# Editing a minibinder against a DUF4186 domain-containing protein

Target, a DUF4186 domain-containing protein (possibly one domain of it): MSDYRKYKEIYKKLIKSKFRAKFQLNKQNKEYINDKGIDKIQTHAFEFLNTRIKPDFIKNDGKQTYMKGHPVFIAQHATATCCRECIEKWHDFPKNRELNDKEIEYLVGPIMFWINIQMMD

Starting minibinder, 90 residues: MSIVDKLAKKVVKSIKKNLKKIVEKFKGGPKYKKLEDAANNKELKQIVKDSLFKNVIDLLLKGKISDEQAEKTVEKAKELLKEKYKIELE

The site spanned the target's N-terminal helix (Y4, Y7, K8, Y11), a C-terminal helix (F113, N116, I117, M120) and the stretch from N34 to D39. The binder's helix 3 lay across both target helices, with helix 4 beside target Y4 and K8. Helix 1 and the following loop reached target M120 and the region around N34.

All structures and outcomes here are a model's predictions, plausible but never checked by experiment.

## 1. K49R+A70L

K49R+A70L was predicted to destabilize the complex greatly relative to the starting design, which remained the running best. In the binder, K49 had formed a salt bridge with target D3 and rested against Y7, while A70 had touched target Y4. The variant could not be placed reliably. Leucine may have crowded Y4, but the two edits were not separated here.

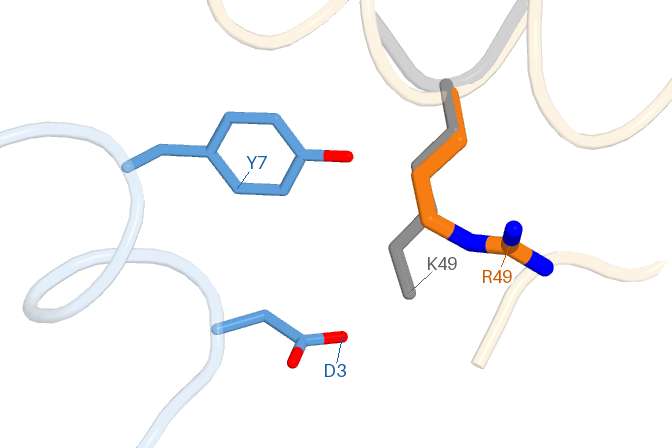
K49R beside target D3 and Y7, with the old side chain gray, the new one orange and target residues blue. Each close-up shows one of several predicted models, with close polar atoms joined by dashes; the description keeps to bonds found in a majority of the models.

## 2. K54V+V74S

With K54V+V74S, the binder was expected to bind much more loosely. K54 on helix 3 had leaned against target I117, and V74 on helix 4 had grazed target Y4. No dependable binding mode emerged. Valine lacks lysine's reach and serine offers little nonpolar surface, so either edit could have contributed.

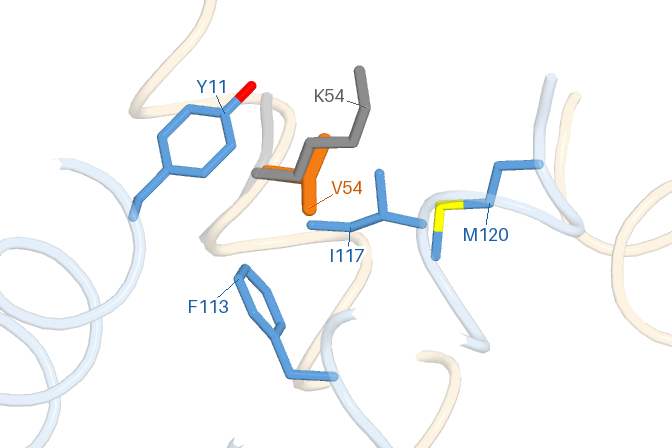
K54V with target Y11, F113, I117 and M120.

## 3. D50H+A70L

For D50H+A70L, the model expected binding to fall sharply. D50 on helix 3 had hydrogen-bonded to target Y7 and N116 and lain against F113, while A70 had met target Y4. The variant's placement was uncertain. Histidine may have disrupted those hydrogen bonds, but its effect could not be told apart from that of the leucine.

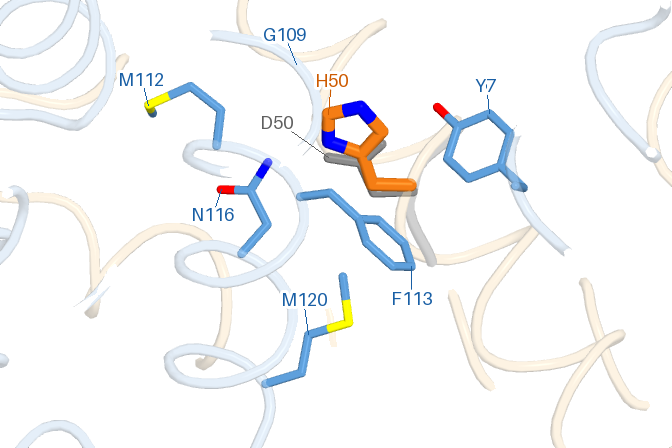
D50H among target Y7, M112, F113 and N116.

## 4. K21I+F53H

The computed outcome of K21I+F53H was a far less stable complex. K21 on helix 1 had hydrogen-bonded to the backbone of target M120, and F53 on helix 3 had nestled against target D3, Y4 and Y7. No convincing arrangement remained. Isoleucine's side chain cannot donate a hydrogen bond, and histidine is smaller and more polar than phenylalanine, making both plausible causes.

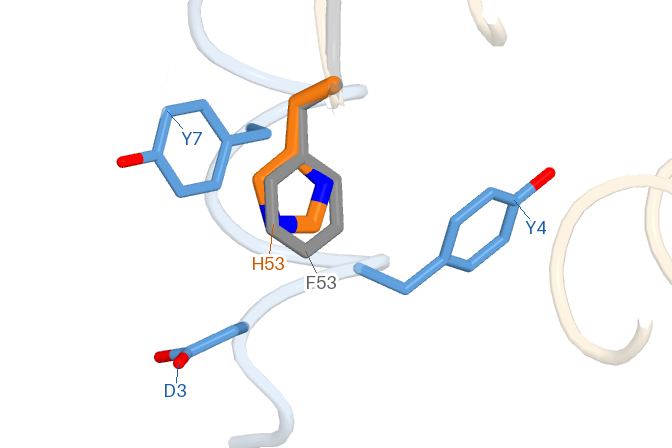
F53H beside target D3, Y4 and Y7.

## 5. F26Q

Carrying F26Q, the binder was predicted to hold the target much more loosely. F26, in the loop after helix 1, had covered target G37 and I38. With glutamine there, the model found no clear docking position, suggesting that the starting design relied on the ring's nonpolar contact.

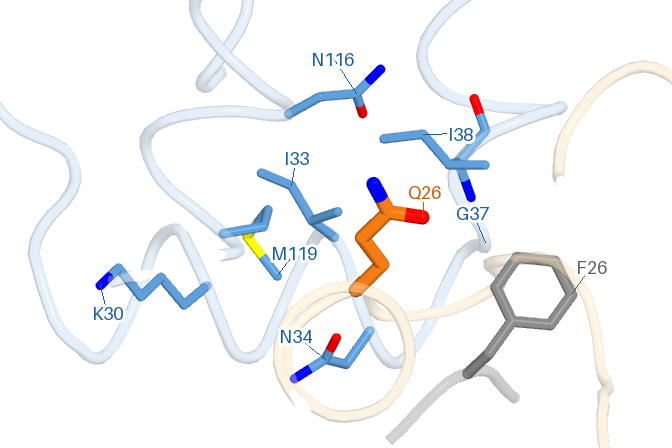
F26Q near target N34, G37 and I38.

## 6. L61V+D67P

For L61V+D67P, modelled binding fell steeply. L61 on helix 3 had contacted target Y11 and K12. D67 on helix 4 had touched and hydrogen-bonded to target Y4 and formed a salt bridge with K8. The new interface could not be trusted. Proline removes that charge and can distort a helix, while valine shortens the reach toward Y11, so either might have been responsible.

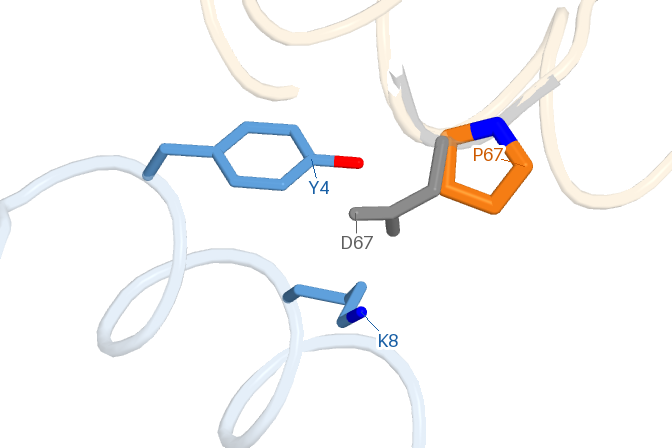
D67P beside target Y4 and K8.

## 7. F26Q+K49A

F26Q+K49A was predicted to stabilize the complex, and both edits were carried forward as the new running best. Binder Q26 stayed against target G37 and hydrogen-bonded to the backbone of I38. A49 made no lasting contact, giving up lysine's salt bridge to target D3 and its contact with Y7.

Elsewhere, binder V56 and I57 gained contact with target Y4, and E71 formed a salt bridge with target R5. Binder Q46 and D50 lost their hydrogen bonds to target Y7, and D58 eased away from target Y11.

Since F26Q alone had fared badly, K49A made the difference in the Q26 background, perhaps by letting the helices settle toward Y4. K49A was never tried alone, so whether glutamine added anything remained open.

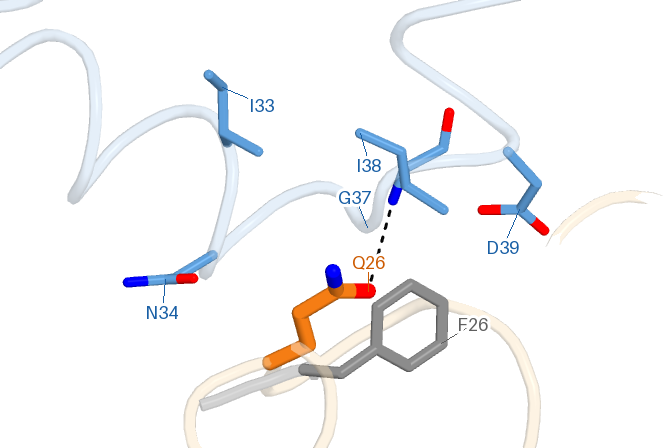
F26Q with target I33, N34, G37, I38 and D39.

## 8. A70L

Once A70L was added, the binder was expected to bind far more loosely than the running best. A70 on helix 4 had only brushed target Y4, yet leucine left the complex without a reliable structure. There was probably too little room for a larger side chain. That could also account for variants 1 and 3, although their background differed.

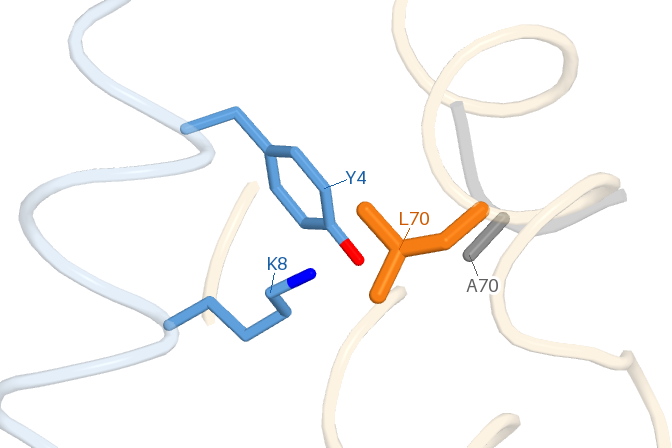
A70L beside target Y4 and K8.

## 9. I57V

For I57V, the model expected a large fall in binding. I57 on helix 3 had sat among target Y4, Y7, K8 and Y11. The variant docked differently, with V57 against target F23. Losing a single carbon thus changed the binding mode, suggesting that isoleucine filled its original space closely.

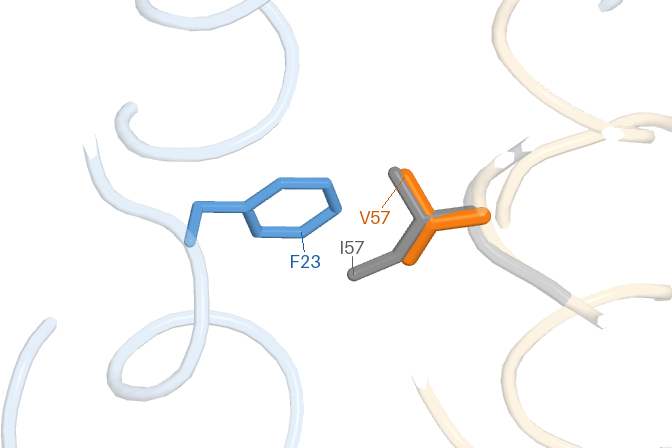
I57V with target F23.

## 10. V74I

V74I strongly destabilized the modelled complex. In the running best, V74 on helix 4 had rested against target Y4, whereas the isoleucine variant had no well-defined position on the target. The edit preserved nonpolar character, so the extra bulk was the likelier problem, though the contacts did not establish this.

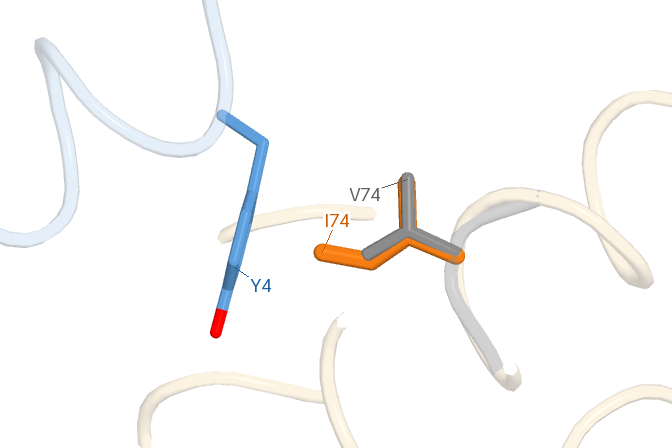
V74I beside target Y4.

## 11. D50K

With D50K, the binder was predicted to bind much more weakly. D50 had touched target F113 and N116 and hydrogen-bonded to the latter. No credible complex was found with lysine. A long, positively charged side chain may have been a poor match for this partly nonpolar surface.

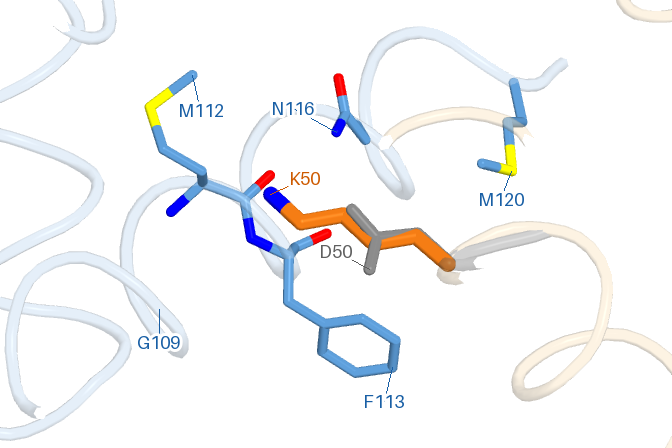
D50K among target M112, F113, N116 and M120.

## 12. G29D

For G29D, the model expected binding roughly to hold, and the edit was not kept. G29 in the binder's loop had skimmed target K36, G37 and D39, and aspartate made no persistent contact. Binder K54 gained contact with target Y11, but K21 lost a hydrogen bond to the backbone of target D121. Binder Q26 also let go of target G37 and I38, hinting that these loop contacts were dispensable or could be offset.

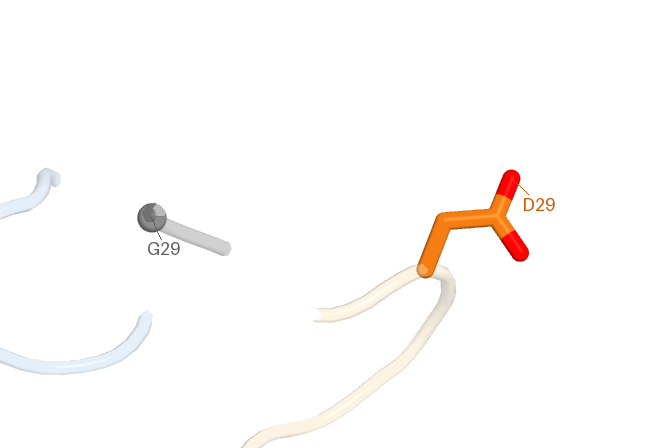
G29D, with no target residue near enough to be drawn.

## 13. D58W+L61D

The predicted outcome of D58W+L61D was a severely destabilized complex. On helix 3, D58 had lightly touched target Y11, and L61 had lain against target Y11 and K12. The model could not settle on a placement. Aspartate may have spoiled leucine's nonpolar contact, or tryptophan may have been too large.

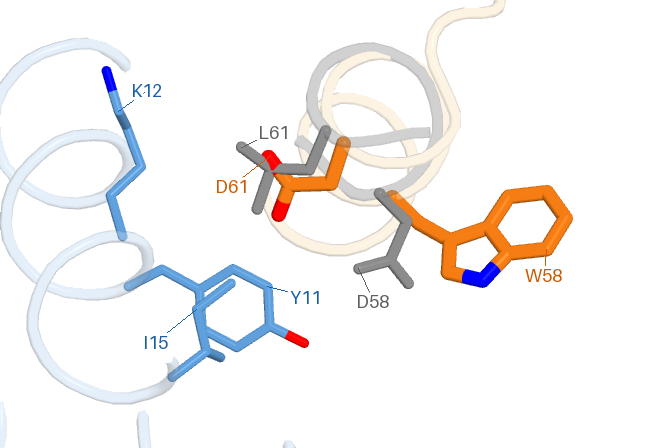
D58W+L61D beside target Y11, K12 and I15.

## 14. K54F+D58A

With K54F+D58A in place, the binder was expected to bind far more loosely. K54 had contacted target I117, with D58 at the edge of target Y11, and the variant's contacts were too uncertain to interpret. Like variant 2, this hinted that lysine suited binder position 54, but each time a second edit clouded the comparison.

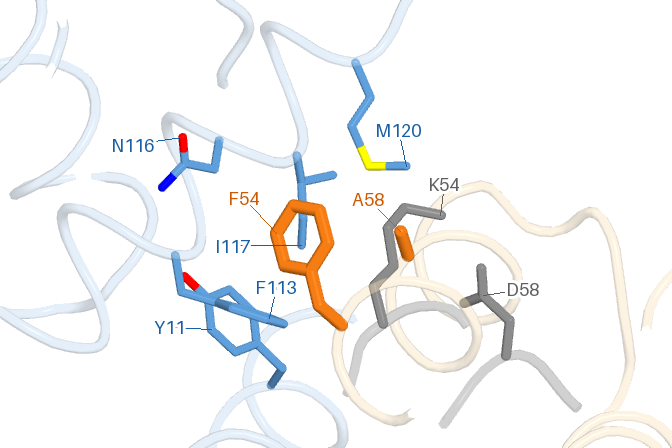
K54F+D58A with target Y11, F113, I117 and M120.

## 15. D50F

For D50F, the model expected binding to rise, and the variant became the running best. Phenylalanine gave up aspartate's hydrogen bond to target N116, stayed against F113 and N116, and also reached Y7 and M112. Binder Q46 gained a hydrogen bond to target Q42, while E43 lost contact with target I38.

The ring probably filled a largely nonpolar space between the target's N-terminal and C-terminal helices. This fitted the poor result with lysine and was compatible with that of the more polar histidine, which had been tried only alongside A70L.

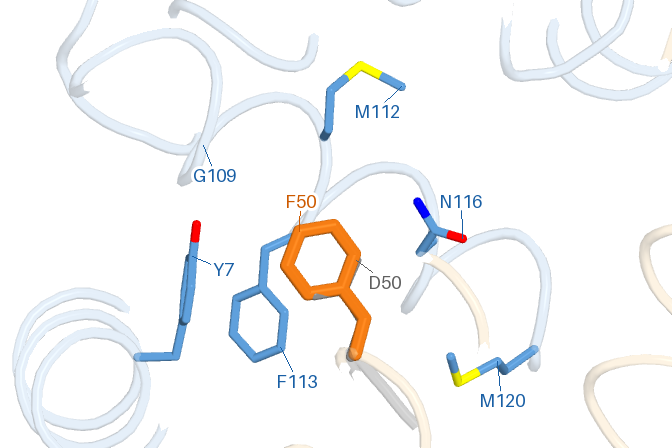
D50F among target Y7, M112, F113 and N116.

## 16. E43N

E43N left the predicted stability of the complex about unchanged and was not kept. E43 on helix 3 had touched target D39 despite their shared negative charge. Asparagine preserved the contact without the charge, and the lack of benefit suggested that the repulsion cost little.

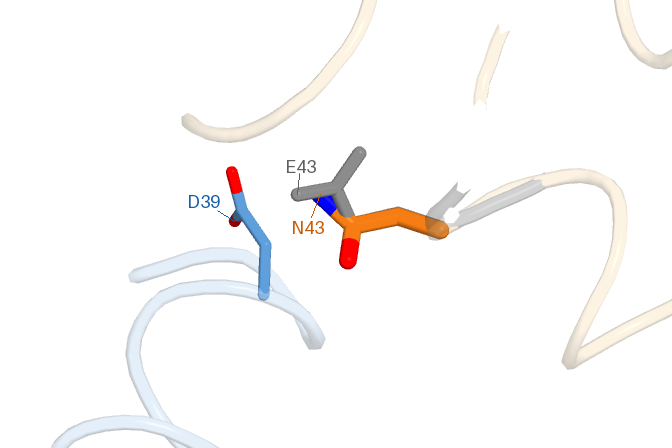
E43N beside target D39.

## The overall best

The best design carried F26Q+K49A+D50F. It was predicted to bind far better than the starting design, with a confidently modelled interface.

Final sequence: MSIVDKLAKKVVKSIKKNLKKIVEKQKGGPKYKKLEDAANNKELKQIVAFSLFKNVIDLLLKGKISDEQAEKTVEKAKELLKEKYKIELE

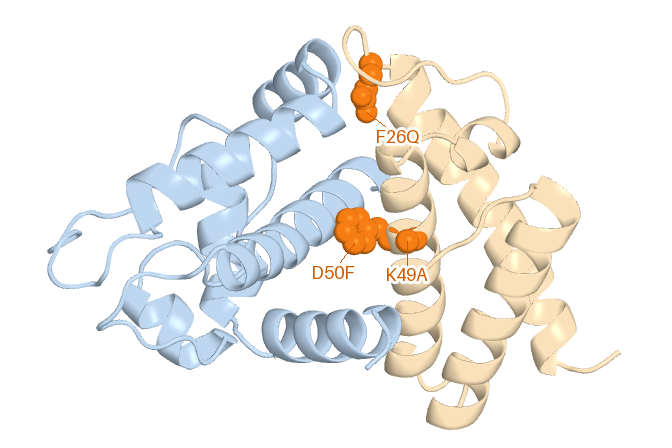
The whole final complex, with the target pale blue, the binder pale orange and the side chains of F26Q+K49A+D50F as orange spheres.

## What this target wants from a binder

The predictions favored a closely fitted nonpolar face on binder helix 3. The clearest evidence was for phenylalanine at position 50, against target Y7, M112 and F113, and isoleucine at 57, against target Y4, K8 and Y11. Near target Y4, they favored keeping helix 4 compact, with alanine at 70 and valine at 74. Glutamine at binder position 26 was favored only together with alanine at 49.

Binder F53, K54 and L61 supplied further packing, K21 hydrogen-bonded to the target backbone, and D67 and E71 paired with target K8 and R5. These looked worth preserving, although none was edited alone.

The predictions argued against lysine at binder position 50, a shorter side chain at 57 and added bulk at 70 or 74. Changing the charge through G29D or E43N made little computed difference.